Biochemist: What surface does the binder cover on this HAD-IA family hydrolase from a Candidatus Aenigmatarchaeota archaeon?

The target sequence is: MKTNDKPVIMLDFGGVYFTHGRSIGMKRIARKFMMPEKTVAGSFSGNYYKKYHEGKAGPAEFWKGVSGKLKISRKQAREMEKIWFSSYVPLREMKQLVRKLRKKYRVVVLSGNIRERVRYLDRKYRVLKEFHGHHFSFDHGFAKPDVRLFKSAARKMRLRPAECIVVDDSKEFLEAVKKTGAKTIMFKNAKQLERALRNYGVHA

The starting binder, a 69-residue minibinder, is: MLIYDFLGGDLKDLNEGEAEDYYVLAKFYLFEVMDKVASGKGSLEELEKARKRYIRAYRALKRAKRRRR

Backbone model:
């Protein structure tokens, strides 16, 4: 091939490369602390949660918000953080698939996240070195499902949307991304993803 | 969420800390499915998959502990 016409593959973390740690974490916290799941999930939401993911607030402001809603001590908040972060484990078949794909294609992360969780996951799993680059909400100032996260990432990479394949498990985000002209894949599992990528001419 | 097989593929490269987190999640999923079956909302097929996942994770943790990271 005379030109660099290969698409860039942009993968989510939670629910794609990793388990869906929010859903799992909220259920685990609810069980551990004997609270309703909706109460826990409600405290891990709202303005301070959004600001944390956008990089506009740090962990102190975030945990002050959670602690205020749940009436918990600092020790309990640290315990909740550990449960939340440890609810993200890599999908083993996705680790294998990314290692195959990265040999032939540029593979990057496109993820709503928080800096502290990414640091934890990278320390534990050495995950960032598995990708050619990464675009996180806290670096770009936009959280999913805001399409500006994708647009900002594509602009930084100097890519047109049509050069990107965005893989995510959020229908709302993917619908917004598709309107930009990017290719999208709704993630179900690694085998399904590999088949869907072949339909776009991407061969692992 | 429970449709993801996060333990597919080879588990031999897991260190003890990693294997422990996979084990904890596999155990959590097993109990979630047991609760569903007990309430009449789960299937025995789903329970068997959760059991097998738990056993694989348990064995991976035991192997990792023998290697002492």
């Amino acid at each position: 091939m005379k030109t660099n016409d290969k698409p860039v593959i942009m993968l989510d973390f939670g629910g794609v490369y990793f388990t869906h740690g929010r859903s799992i974490g909220m259920k685990r916290i609810a069980r551990k602390f004997m609270m309703p799941e909706k109460t826990v999930a409600g405290s891990f939401s709202g303005n301070y949660y959004k600001k944390y993911h956008e990089g506009k607030a740090g962990p102190a402001e975030f945990w002050k918000g959670v602690s205020g809603k749940l009436k918990i001590s600092r020790k309990q908040a640290r315990e909740m953080e550990k449960i939340w972060f440890s609810s993200y484990v890599p999908l083993r078949e996705m680790k294998q698939l990314v290692r195959k794909l990265r040999k032939k294609y540029r593979v990057v992360v496109l993820s709503g996240n928080i800096r502290e969780r990414v640091r934890y996951l990278d320390r534990k799993y050495r995950v960032l070195k598995e990708f050619h680059g990464h675009h996180f909400s806290f670096d770009h100032g936009f959280a999913k499902p805001d399409v500006r996260l994708f647009k900002s990432a594509a602009r930084k990479m100097r890519l047109r949307p049509a050069e990107c394949i965005v893989v995510d498990d959020s229908k709302e985000f993917l619908e917004a991304v598709k309107k930009t002209g990017a290719k999208t894949i709704m993630f179900k599992n690694a085998k399904q993803l590999e088949r869907a990528l072949r339909n776009y001419g991407v061969h692992a | 969420m429970l449709i993801y097989d996060f333990l597919g593929g080879d588990l031999k490269d897991l260190n003890e800390g990693e294997a422990e987190d996979y084990y904890v999640l596999a155990k959590f999923y097993l109990f979630e499915v047991m609760d569903k079956v007990a309430s009449g909302k789960g299937s025995l097929e789903e329970l068997e998959k959760a059991r097998k996942r738990y056993i694989r994770a348990y064995r991976a943790l035991k192997r990792a502990k023998r290697r002492r990271r």

Structural biologist: It covers helices and loops where target Ile24, Val89 and Tyr125 lie among lysines and arginines. Every structure and change in binding here is calculated, not measured.

Biochemist: What does M1A do?

Structural biologist: Predicted affinity is essentially unchanged, so the starting design stays. Binder Met1 only grazes target Ser23, and alanine makes no lasting contact.

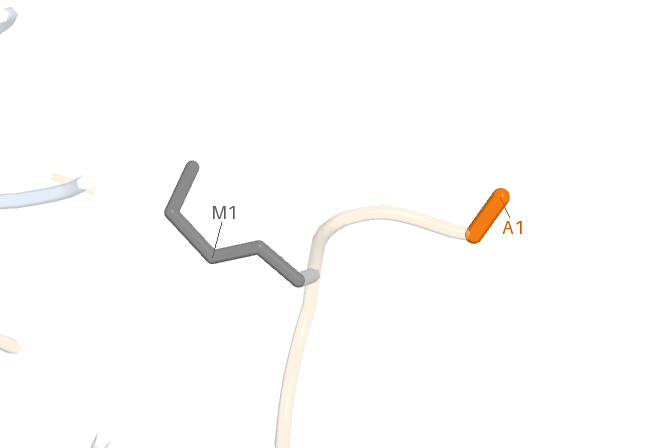
M1A with the old binder overlaid on the new pose, old side chain gray and new orange; target residues, blue in close-ups, are too distant to draw. In every panel, a dashed line is a polar contact in that particular model; the discussion ignores those that don't recur across predictions.

Biochemist: And D21E/E32Y?

Structural biologist: Computed binding goes down sharply, and the pose shifts. In the binder's second helix, Glu21 keeps aspartate's salt bridge to target Lys124 but loses the hydrogen bond to target Tyr120. Binder Tyr32 rests against target Ser23, giving up glutamate's salt bridge to target Arg31. Either loss could matter.

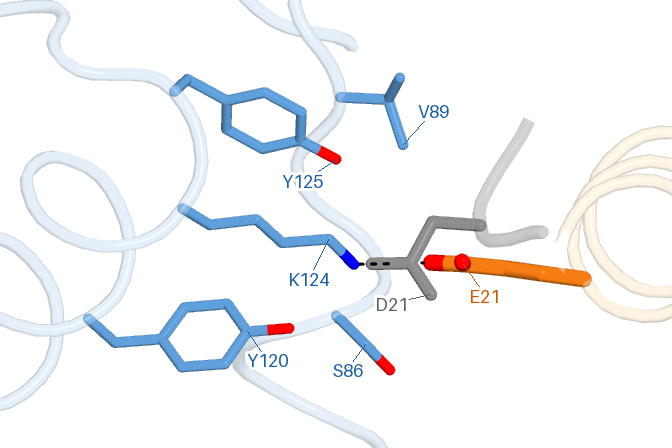
D21E near target Tyr120, Lys124 and Tyr125.

Biochemist: How about G9S/F28R?

Structural biologist: The calculation strongly disfavors it and finds no reliable binding mode. Binder Gly9, in a loop, had little contact, whereas Phe28 lay against target Ile24, Lys27 and Arg28. Arginine there plausibly meets repulsion, though its effect isn't isolated.

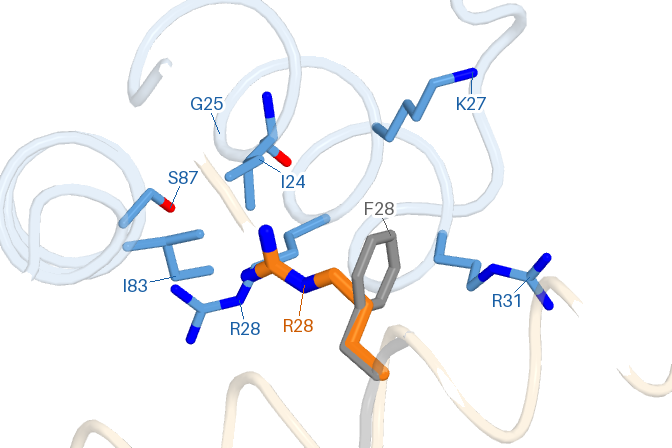
F28R overlaid on the earlier pose, near target Ile24, Lys27 and Arg28.

Biochemist: What happens with Y4K/L11Y?

Structural biologist: It comes out behind in the prediction. Binder Tyr4, in the first helix, only brushed target Lys188, while Leu11, in the loop, leaned on target Arg92. Neither replacement holds a contact, and the pose moves.

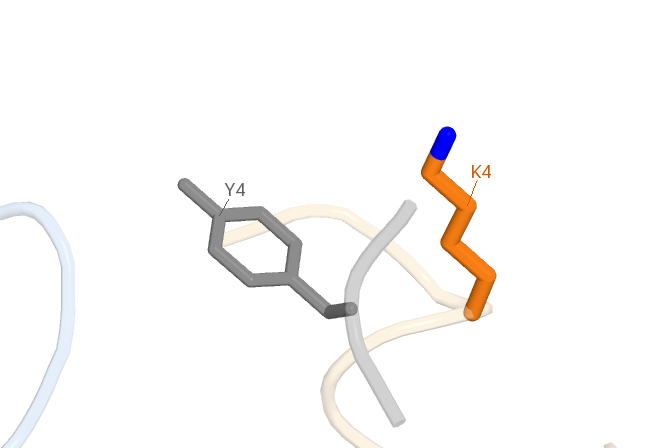
Y4K with the old binder overlaid on the new pose, and no target residue close enough to draw.

Biochemist: And Y4F/D21G?

Structural biologist: Predicted affinity is higher, making this the current lead. Binder Phe4 has no persistent contact, and Gly21 gives up aspartate's bonds to target Tyr120 and Lys124. The pose shifts, and binder Glu18 and Glu20 pair with target Lys95 and Lys124, respectively. Removing a side chain may let the helix settle differently, but either substitution could be responsible.

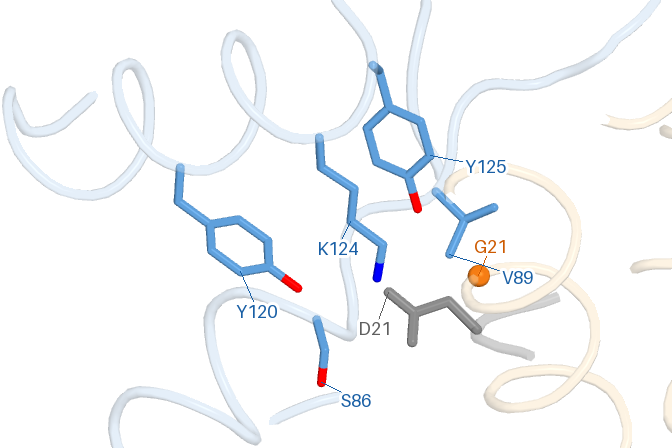
D21G near target Val89, Lys124 and Tyr125.

Biochemist: What does D10L/F28L do to that lead?

Structural biologist: It is predicted to diminish binding greatly. Binder Leu10 lies against target Arg92, where aspartate made a backbone hydrogen bond. Binder Leu28 keeps target Ile24 and Arg28 but loses Lys27. Losing a flat ring may hurt, as may losing an acid beside arginine.

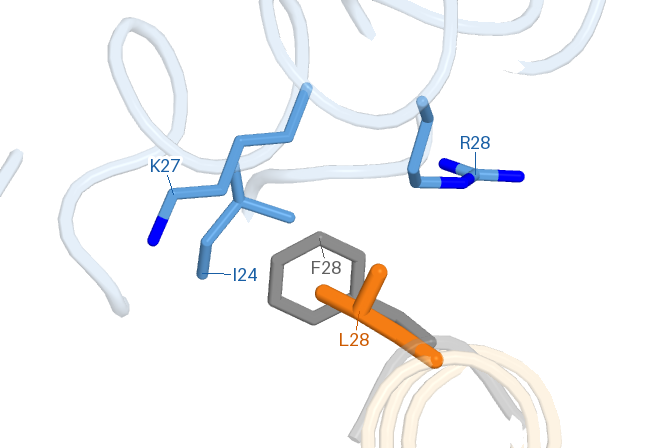
F28L beside target Ile24, Lys27 and Arg28.

Biochemist: And F28Y?

Structural biologist: Computed binding holds about level, and the current lead stays. Tyrosine meets target Ile24, Lys27 and Arg28 just as phenylalanine does, suggesting the ring suffices and the hydroxyl adds little.

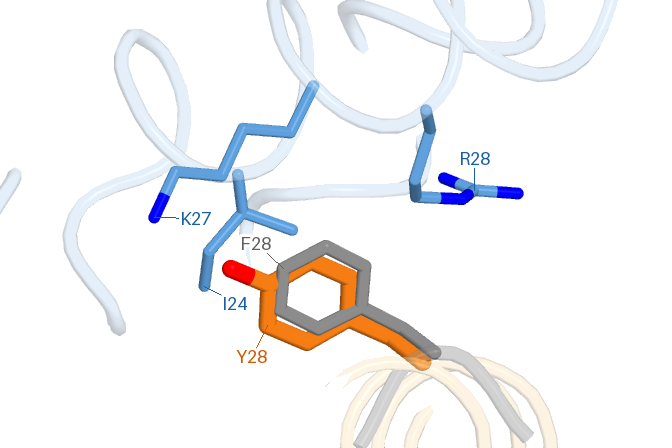
F28Y beside target Ile24, Lys27 and Arg28.

Biochemist: How does E18H/Y22L fare?

Structural biologist: It falls far behind in the prediction. Binder His18 still contacts target Tyr125 but loses glutamate's salt bridge to target Lys95. Binder Leu22 scarcely reaches target Val89, which tyrosine covered. Both charge pairing and hydrophobic contact suffer.

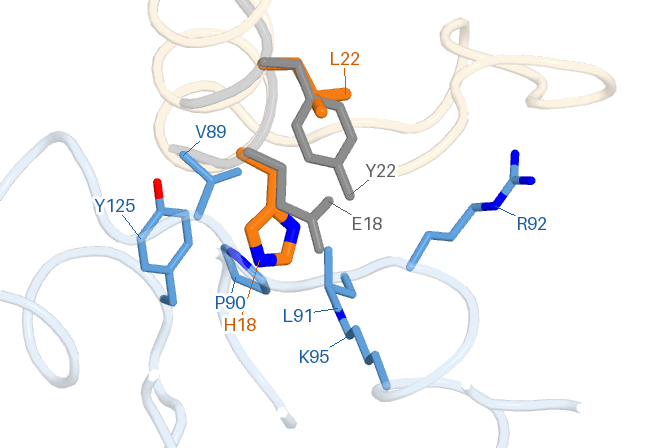
E18H/Y22L near target Val89, Lys95 and Tyr125.

Biochemist: What about E20M/L25S?

Structural biologist: Predicted affinity is much lower, with no dependable pose. Binder Glu20 paired with target Lys124, and Leu25 sat against target Thr19 and Val89. Methionine lacks the charge, and serine probably leaves that patch poorly covered.

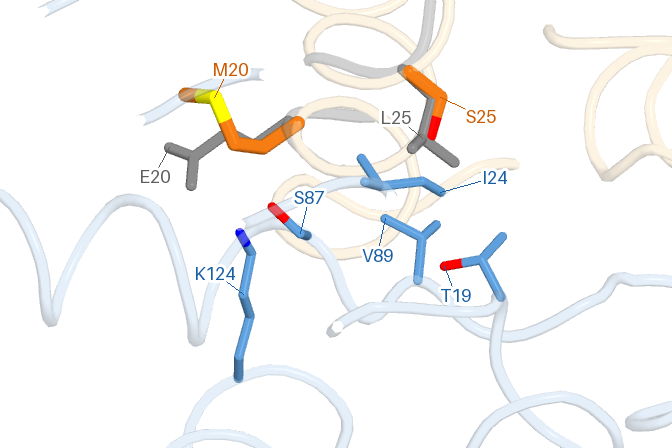
E20M/L25S overlaid on the earlier pose, near target Thr19, Val89 and Lys124.

Biochemist: And G21E/E32Q?

Structural biologist: This variant is heavily disfavored by the calculation, which cannot place it confidently. Glutamate might crowd target Val89, Lys124 and Tyr125, which binder Gly21 skimmed. Glutamine cannot keep binder Glu32's salt bridges to target Lys27 and Arg31. Both variants with Glu21 also replace Glu32, so the causes remain entangled.

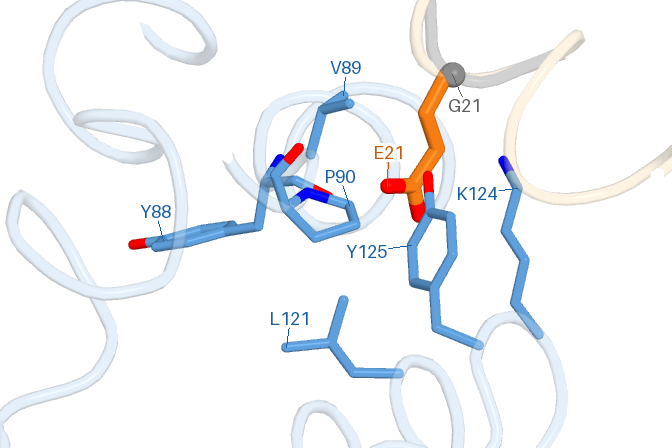
G21E overlaid on the earlier pose, near target Val89, Lys124 and Tyr125.

Biochemist: What does F31E give?

Structural biologist: Computed binding goes up, and it becomes the current lead. Binder Phe31, in the second helix, rested on target Arg31, which glutamate only grazes. Elsewhere, binder Ile3, Phe6 and Leu14 gain contacts with target Ile24, Thr19 and Arg92, respectively. A negative charge may suit this basic region, even without a firm salt bridge.

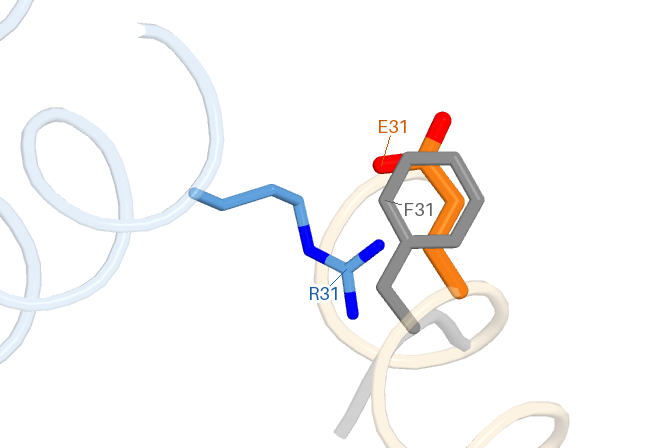
F31E beside target Arg31.

Biochemist: And E31D?

Structural biologist: Predicted affinity is lower. Both acids make only glancing contact with target Arg31, so the contacts don't explain it. Glutamate's longer reach or greater helix propensity might.

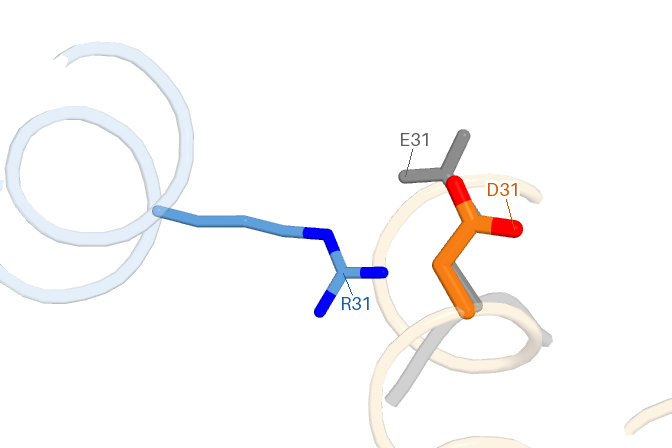
E31D beside target Arg31.

Biochemist: How about L11F?

Structural biologist: The calculation disfavors it. Binder Leu11 brushed target Arg92, phenylalanine finds no stable contact, and binder Asp10 loses its backbone hydrogen bond to that arginine. Since tyrosine also made no contact here, rings may fit this loop poorly.

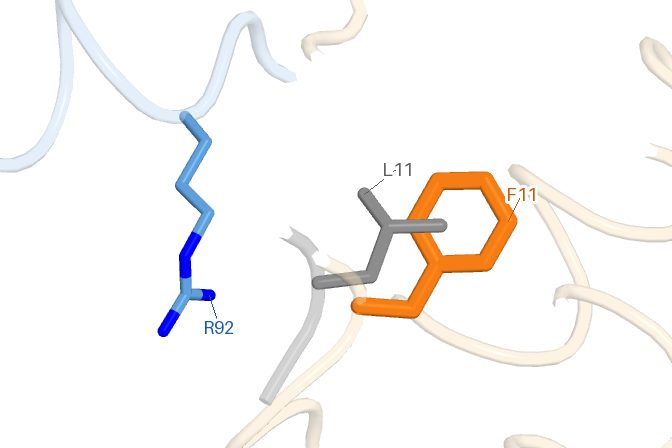
L11F near target Arg92.

Biochemist: What happens with N15D/G17A?

Structural biologist: The pair is predicted to boost binding and is carried forward. Binder Asp15, like asparagine, only skims target Lys95. Binder Ala17 nestles against target Lys124 and Tyr125, which glycine hardly reached, and Ile3 gains target His20 and Ser23, although some polar contacts disappear. The methyl may fill a gap and steady the helix, but the added charge could also contribute.

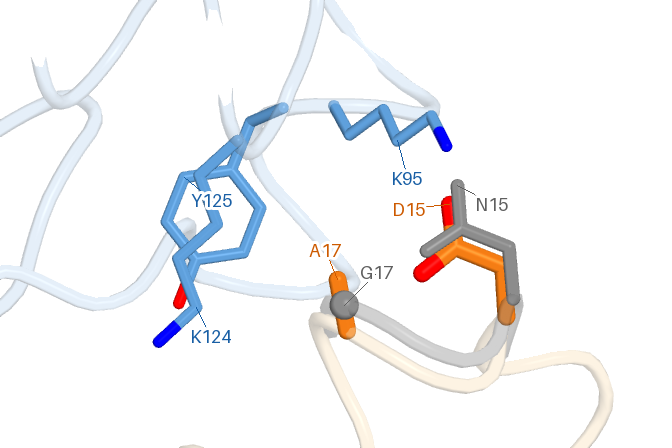
N15D/G17A near target Lys95, Lys124 and Tyr125.

Biochemist: And I3Y/F28W?

Structural biologist: Computed binding goes down. Binder Ile3 touched target His20, Ser23, Ile24 and Lys27, while tyrosine keeps only Ile24. Binder Trp28 retains target Lys27 and Arg28, trading Arg31 for Ile24. The loss at position 3 looks likelier to matter, though tryptophan isn't tested alone.

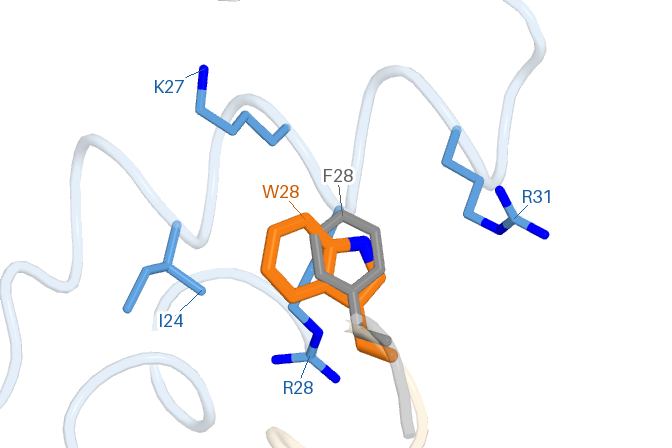
F28W near target Ile24, Lys27, Arg28 and Arg31.

Biochemist: What about E20S/L25D?

Structural biologist: It comes out far behind in the prediction, without a trustworthy pose. Binder Glu20 had little contact left with target Lys124, but Leu25 lay against target Ile24, Arg28 and Val89. Burying aspartate there is probably costly, consistent with the earlier serine variant, although both also replace Glu20.

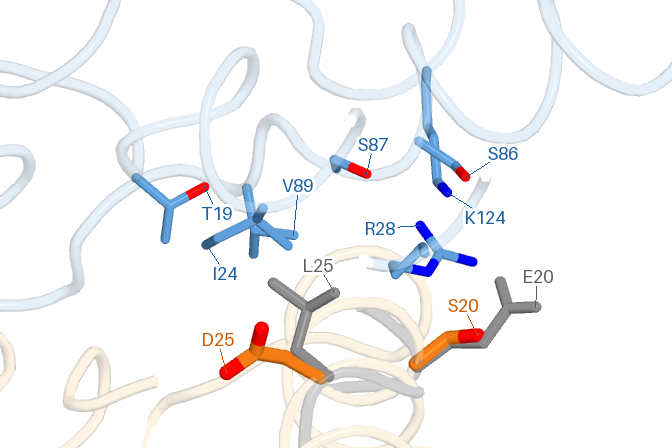
E20S/L25D overlaid on the earlier pose, near target Ile24, Val89 and Lys124.

Biochemist: Which design is best overall?

Structural biologist: The one carrying Y4F/N15D/G17A/D21G/F31E. Its predicted affinity is much higher than the starting design's, and its interface is modelled with confidence.

Its sequence is: MLIFDFLGGDLKDLDEAEAEGYYVLAKFYLEEVMDKVASGKGSLEELEKARKRYIRAYRALKRAKRRRR

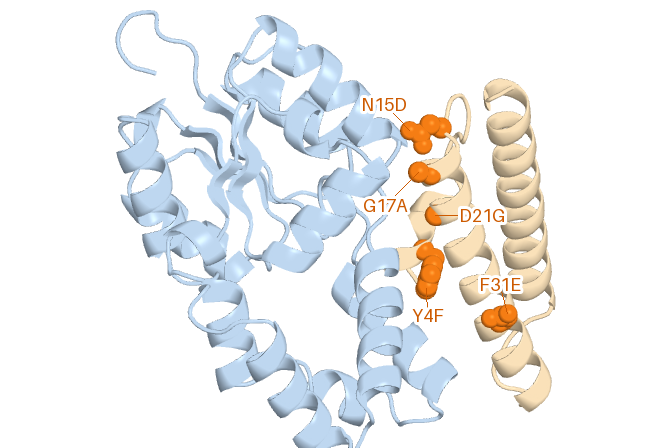
The final complex, target pale blue and binder pale orange, with side chains that differ from the start as orange spheres.

Biochemist: So what does this target want from a binder?

Structural biologist: The predictions favor a nonpolar center bordered by acids, though paired substitutions leave many individual roles inferred. Binder Ile3 and Leu25 cover target Ile24, Tyr22 covers target Val89, and phenylalanine or tyrosine at binder position 28 lies along target Lys27 and Arg28. Small residues, binder Ala17 and Gly21, appear to suit the surface at target Lys124 and Tyr125.

Around the edge, binder Asp10 pairs with target Arg92 and Glu18 with target Lys95. Binder Glu31, Glu32 and Asp35 all form salt bridges to target Arg31 in the final model, with glutamate preferred over aspartate or phenylalanine at binder position 31.

On the binder, the predictions argue against rings at position 11 and, more tentatively, against tyrosine at 3, polar residues at 25, arginine or leucine at 28, and removing the acids at 18 or 32.